Substitutions in a nanobody against an Nlp transcriptional regulator

A protein surface that mixes nonpolar side chains with charged and hydrogen-bonding ones poses a chemical problem: a binder must displace water without leaving polar groups buried and unpaired. The largely helical site studied here, on the putative transcriptional regulator Nlp from Hyphomicrobiales, was such a surface. The binder was a nanobody of 126 residues.

Target sequence: MAKPQKWDRHAILGELRRRGMTLTRLAELNNVSPGGFRTIWTRPNSNSESIIAAFLEVPVETLFPDRYPKSRSTVLAPEFLDAKTKAAA

Starting nanobody sequence: EVQLVESGGGVVQPGGSLRLSCAASGFISSGGILYWYRQAAGIERELIASIYGSGITNYVDSVKGRFTISRDNSENTMYLQMNSLRAEDTGLYYCAKINKRLSPSSGLRPRELLVWGQGTLVTVSS

Backbone model:
Amino acid sequence: MAKPQKWDRHAILGELRRRGMTLTRLAELNNVSPGGFRTIWTRPNSNSESIIAAFLEVPVETLFPDRYPKSRSTVLAPEFLDAKTKAAA
Amino acid sequence: EVQLVESGGGVVQPGGSLRLSCAASGFISSGGILYWYRQAAGIERELIASIYGSGITNYVDSVKGRFTISRDNSENTMYLQMNSLRAEDTGLYYCAKINKRLSPSSGLRPRELLVWGQGTLVTVSS
Repeated sequence: MAKPQKWDRHAILGELRRRGMTLTRLAELNNVSPGGFRTIWTRPNSNSESIIAAFLEVPVETLFPDRYPKSRSTVLAPEFLDAKTKAAA
Repeated sequence: EVQLVESGGGVVQPGGSLRLSCAASGFISSGGILYWYRQAAGIERELIASIYGSGITNYVDSVKGRFTISRDNSENTMYLQMNSLRAEDTGLYYCAKINKRLSPSSGLRPRELLVWGQGTLVTVSS
């Protein structure tokens, strides 16, 4: 029976460190500005959020529940738009 | 943890196209990050493209508009479509993923945190 884990800033940074990773290293691995990563806590950035989520293998809406989903307002979710089926057969 | 095997390299003329494949042996999380790197002779490997589990992609400026990264999670395979190839695209092409088994006590450089394939050679020459 697993307890729910709250993913706040300290939990995310702690889990990165436990896996031998830092925001700076993760930014470098992904060719992304470390400055853009460091501001994620105060300035939403879907690219940075997706990188962190992919590394931790946790859904982005679980890591940043106050920032997701974004599709409810007026636009289809990016994943749905990217999964657009081809008309060709 | 996972073995990565690249294929599809070869010799092409400038302006030509190639499609590279990266097959993973073993299970890859659909949420993980996969990369394409390349290495010209005498130069460090450079990141050229990445794809996340969400389908978001990133490219370096030198390949934007010419290269397309994609993945097929049902086949455990990543692709790199390379169009409008140039002589400077010549090199060894590697797929990679982050190695999650490494100790937190690493003094390792970032690229040493990756699991690499063997590489596939792309030669663009007349």

All structures and effects on binding were computed, not measured. Residues are numbered sequentially along each chain, not by an antibody scheme, and the nanobody's binding loops are called CDR1, CDR2 and CDR3. Each design was made from the best design so far and compared with it.

For proline 110 to phenylalanine, the predicted verdict on binding was unfavorable. In CDR3, Pro110 had rested against target Glu28 and Leu29, whereas the variant could not be placed reliably on the target. Proline restricts the backbone, so the substitution may have loosened the loop as well as adding a bulky ring. The starting design was kept.

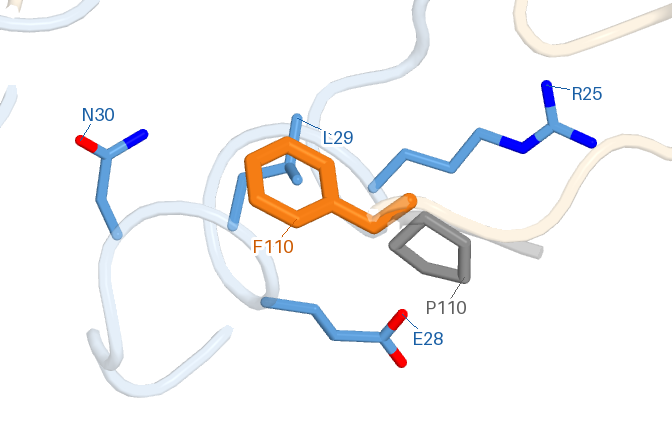
Proline 110 to phenylalanine, laid onto the earlier pose near target Glu28 and Leu29, with the old side chain gray, the new one orange and target residues blue. These views use one predicted model apiece and draw its polar contacts as dashes; the text counts only contacts that most of the models share.

When glycine 31 to arginine was made together with serine 54 to aspartate, predicted binding went up. In CDR1, Gly31 had only grazed target Ala54, but Arg31 lay against target Glu57, Val58 and Pro59. Binder position 54, in CDR2, made no lasting contact before or after. The added packing was a plausible cause, although neither substitution was tested alone. Both were carried forward.

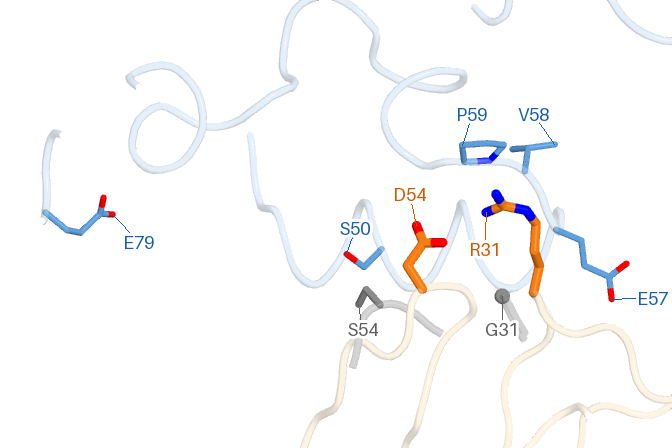
Glycine 31 to arginine and serine 54 to aspartate, with target Ser50, Glu57, Val58 and Pro59.

Leucine 102 to glutamine left the modelled hold on the target about as it was. This CDR3 residue had brushed target Arg19, Gly20 and Met21, and glutamine brushed only Arg19. So peripheral a side chain probably had little nonpolar contact to lose. Leucine was retained.

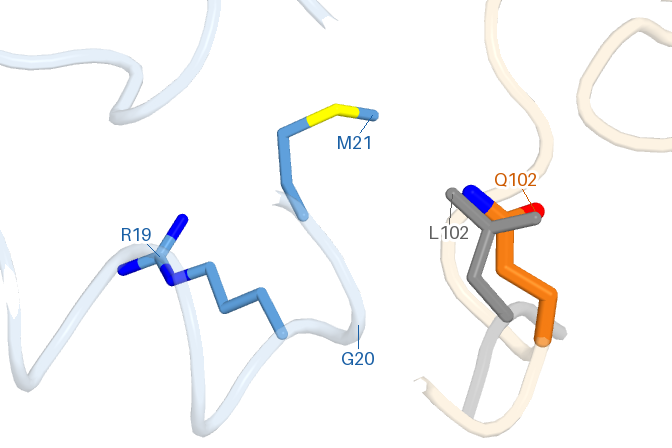
Leucine 102 to glutamine, beside target Arg19, Gly20 and Met21.

The serine 50 to glycine design was predicted to bind about as strongly as the best design so far. The binder's Ser50, in CDR2, had made only glancing contact with target Asn30. Glycine gave that up, while binder Tyr52 gained packing against the same asparagine. The serine hydroxyl seemed dispensable, but the substitution was not adopted.

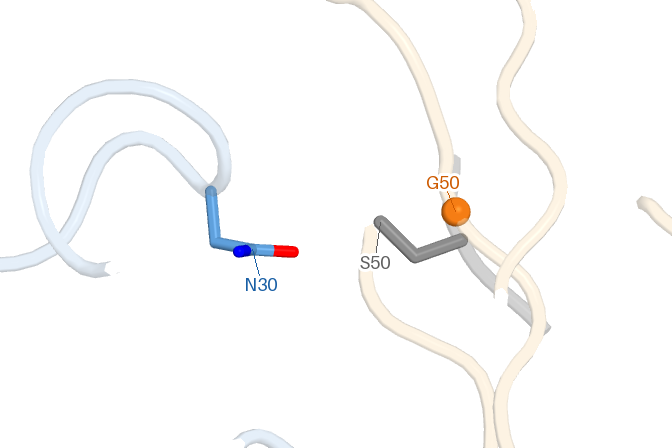
Serine 50 to glycine, beside target Asn30.

Glycine 32 to lysine was expected to weaken the complex. Gly32, in CDR1, had sat just within reach of target Ala54 and Glu57, and with lysine no dependable bound arrangement emerged. A nearby carboxylate might seem to invite a positive charge, but there may have been too little room, or the loop may have needed glycine's backbone freedom. Glycine stayed.

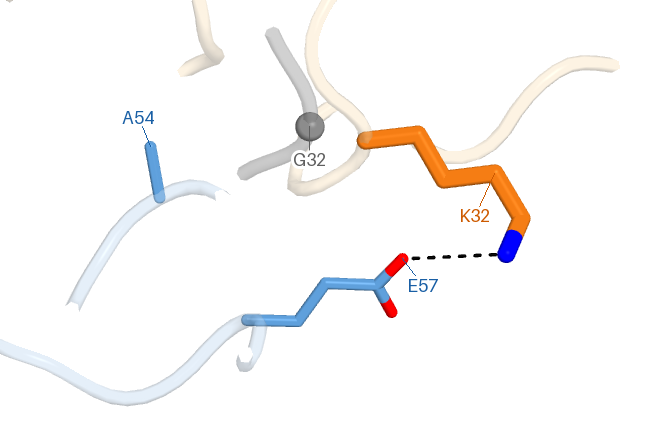
Glycine 32 to lysine, near target Ala54 and Glu57.

With serine 50 to tyrosine, computed affinity declined steeply from the best design so far. The light touch of serine on target Asn30 gave way to an uncertain binding geometry. Since glycine had been tolerated here, crowding by the large aromatic ring was the likeliest explanation, and serine was kept.

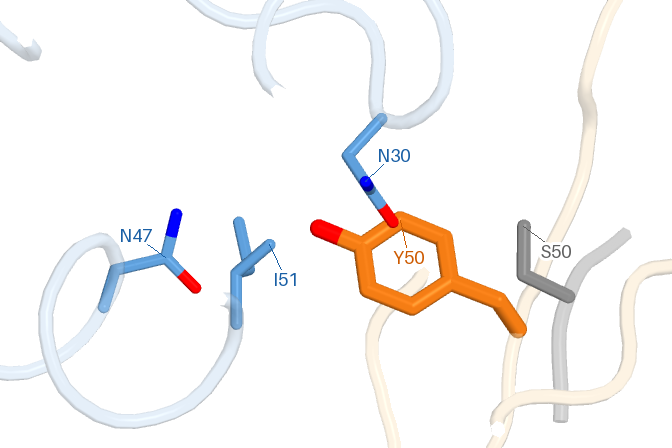
Serine 50 to tyrosine, with target Asn30, Asn47 and Ile51.

For tyrosine 52 to tryptophan combined with serine 103 to glycine, the binding prediction was unfavorable. In CDR2, Tyr52 had packed against target Ile51 and Ala54, while tryptophan met target Asn47, Ser50 and Ile51. A hydrogen bond from binder Asn58 to target Asn47 was lost. Position 103, in CDR3, skimmed target Gly20 in both designs. The larger ring may have disturbed the hydrogen bond, though a more flexible CDR3 could also have contributed. Neither substitution was kept.

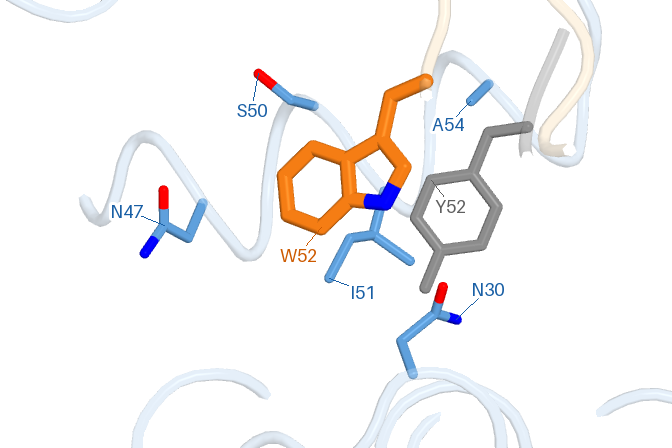
Tyrosine 52 to tryptophan, with target Asn47, Ser50, Ile51 and Ala54.

On changing isoleucine 98 to threonine, predicted binding went down sharply. Ile98, in CDR3, had packed against target Leu29 and Phe55, and the variant had no well-defined position on the target. Threonine branches as isoleucine does but is shorter and carries a hydroxyl, so it was probably a poor partner for these nonpolar side chains. Isoleucine remained.

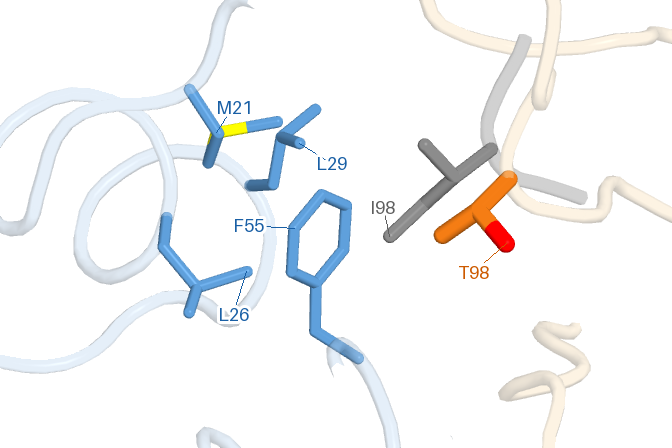
Isoleucine 98 to threonine, laid onto the earlier pose near target Met21, Leu26, Leu29 and Phe55.

Arginine 31 to leucine together with glycine 55 to aspartate left the computed hold on the target essentially unchanged. Leu31 covered target Glu57, Val58 and Pro59, as arginine had. Binder position 55, in CDR2, had no consistent contact in either form, and binder Ile33 lost its packing against target Phe55. This design alone could not distinguish two neutral substitutions from two opposing ones. The pair was not carried forward.

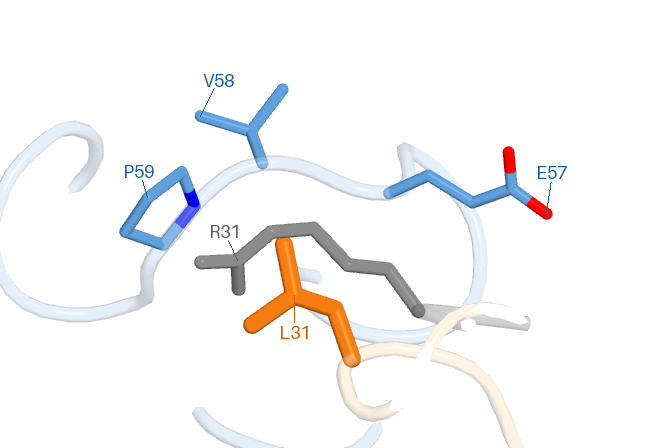
Arginine 31 to leucine, with target Glu57, Val58 and Pro59.

The tyrosine 35 to glutamate design was predicted to bind far less strongly than the best design so far. Tyr35, in CDR1, had both packed against target Asn30 and hydrogen-bonded to it, and the variant yielded no trustworthy complex. Glutamate can accept hydrogen bonds, but it lacks the ring's reach and flat surface, and its charge was probably costly to bury. Tyrosine was retained.

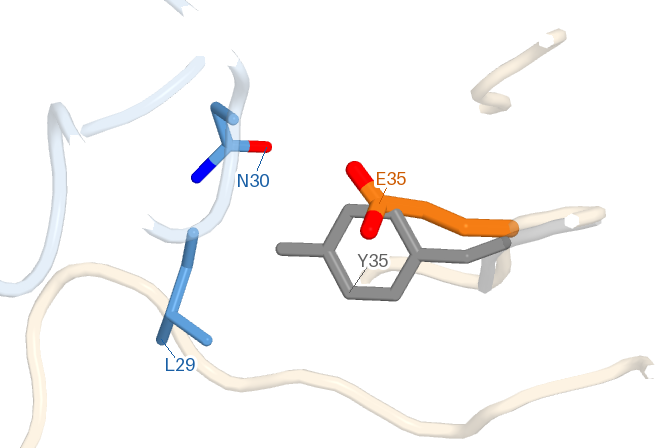
Tyrosine 35 to glutamate, laid onto the earlier pose beside target Leu29 and Asn30.

Glycine 32 to asparagine was expected to make the complex weaker. Where glycine had lightly touched target Ala54 and Glu57, asparagine left the nanobody's placement in doubt. A smaller, neutral side chain had thus fared like lysine, which suggested a constraint of space or backbone shape more than of charge. Glycine again stayed.

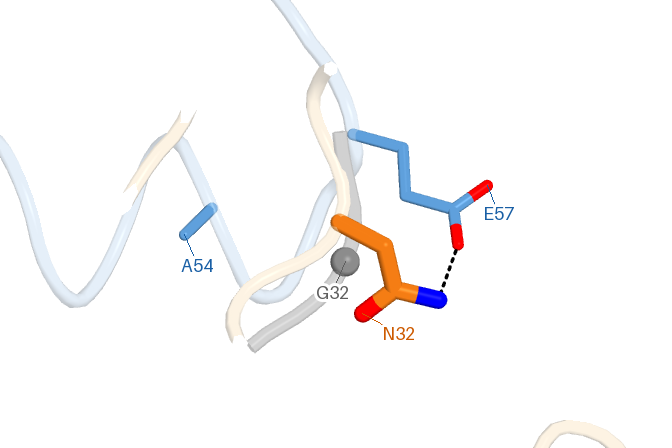
Glycine 32 to asparagine, near target Ala54 and Glu57.

Tyrosine 35 to isoleucine brought a large decline in predicted affinity. Isoleucine had no hydroxyl to offer target Asn30, and no convincing bound structure was found. Taken with the glutamate result, this suggested that neither polarity nor nonpolar bulk sufficed, and that tyrosine suited the position by combining a ring with a hydroxyl. The substitution was dropped.

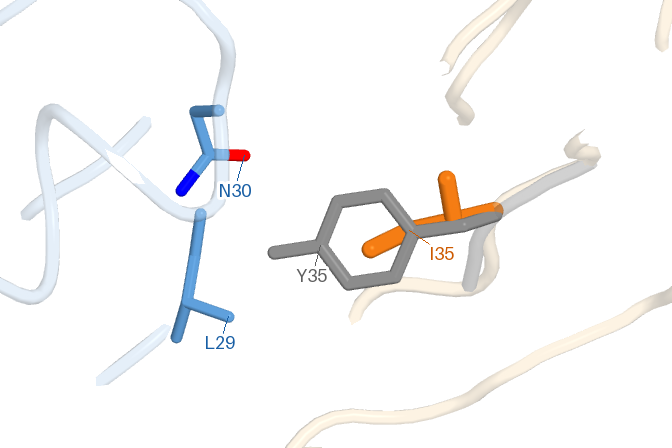
Tyrosine 35 to isoleucine, laid onto the earlier pose beside target Leu29 and Asn30.

For leucine 114 to glutamate, the computed verdict on binding was strongly unfavorable. Leu114, in CDR3, had lain against target Leu29, and the variant could not be positioned with confidence. A carboxylate there would presumably have shed water without gaining a polar partner, and nearby target Arg25 apparently did not compensate. Leucine was kept.

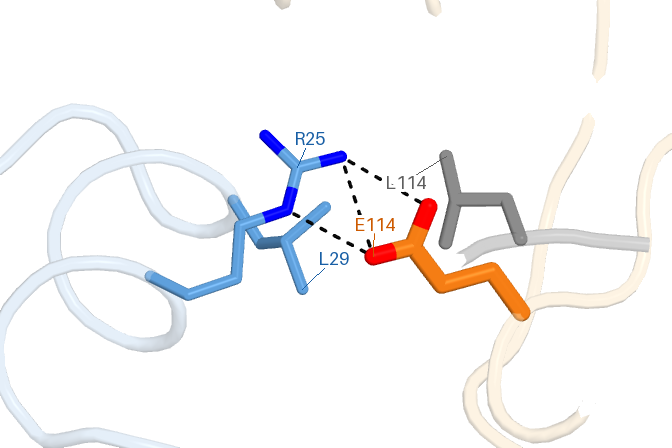
Leucine 114 to glutamate, with target Arg25 and Leu29.

When arginine 31 to leucine was made alone, predicted binding went up greatly. Both side chains packed against target Glu57, Val58 and Pro59, so the contacts did not explain the gain. Leucine may have fitted the nonpolar valine and proline better, at less cost in lost water and mobility. The comparison also implied that glycine 55 to aspartate had cancelled this benefit in the earlier pair. This became the best design so far.

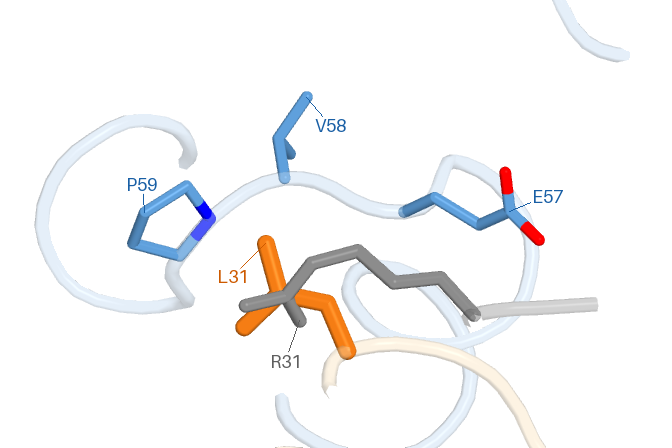
Arginine 31 to leucine, beside target Glu57, Val58 and Pro59.

Isoleucine 56 to methionine made the modelled hold on the target tighter. In CDR2, Ile56 had packed only against target Ser50, while methionine reached target Asn47 and Ile51 as well. Binder Tyr52 lost its own packing against that serine. The longer, unbranched side chain probably followed the helix surface more closely, and it was carried forward.

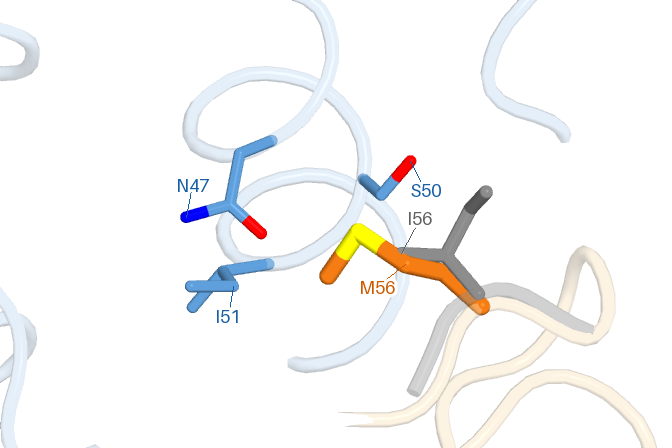
Isoleucine 56 to methionine, with target Asn47, Ser50 and Ile51.

The leucine 113 to asparagine design was predicted to bind much less strongly than the best design so far. Leu113, in CDR3, had made only faint contact with target Met21 and Arg25. Asparagine packed against Met21, but the nanobody shifted: binder Leu47 gained contact with target Asn31, and binder Met56 lost target Ile51. Leucine may have supported the loop's shape, which would explain why a lightly contacting residue mattered so much. It was retained.

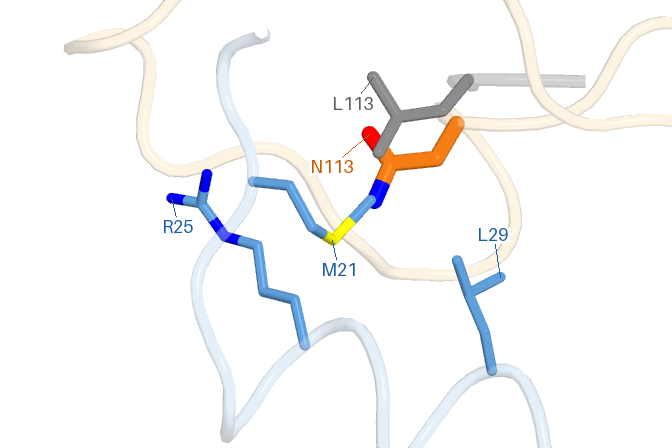
Leucine 113 to asparagine, with target Met21, Arg25 and Leu29.

The best design overall differed from the start by glycine 31 to leucine, serine 54 to aspartate and isoleucine 56 to methionine. It was predicted to bind far better than the starting nanobody, and its interface was modelled with confidence.

Final nanobody sequence: EVQLVESGGGVVQPGGSLRLSCAASGFISSLGILYWYRQAAGIERELIASIYGDGMTNYVDSVKGRFTISRDNSENTMYLQMNSLRAEDTGLYYCAKINKRLSPSSGLRPRELLVWGQGTLVTVSS

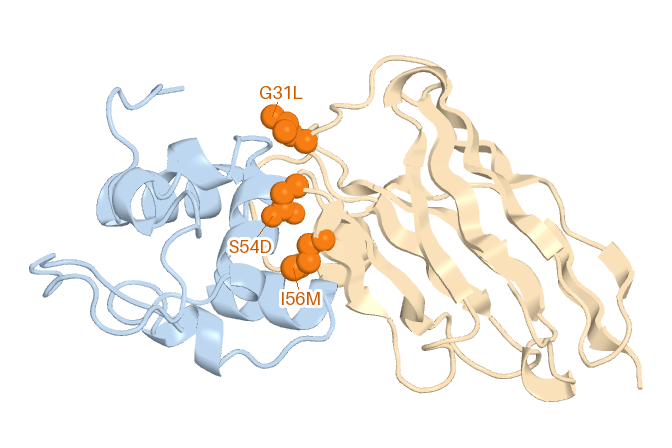
The whole final complex, with the target pale blue, the binder pale orange and the side chains that differ from the start as orange spheres.

The predictions favored a binder that covered this target's nonpolar surfaces with nonpolar side chains. Binder Ile33 and Ile98 met target Phe55, binder Pro110 and Leu114 met target Leu29, and binder Leu31 lay along target Glu57, Val58 and Pro59. A flexible methionine at binder position 56 suited the target helix bearing Asn47, Ser50 and Ile51. At binder positions 35 and 52, tyrosines supplied both packing and hydrogen bonds to target Asn30. The final model also held a salt bridge from binder Lys100 to target Glu57 and a hydrogen bond from binder Asp54 to target Ser50, though neither was tested in isolation.

The predictions further favored keeping glycine at binder position 32, a small residue at 50 and leucine at 113, however slight their contacts. They argued against polar or charged replacements at binder positions 98 and 114, against losing Tyr35 and against phenylalanine at 110. Less directly, from paired substitutions, they also argued against aspartate at 55 and possibly tryptophan at 52.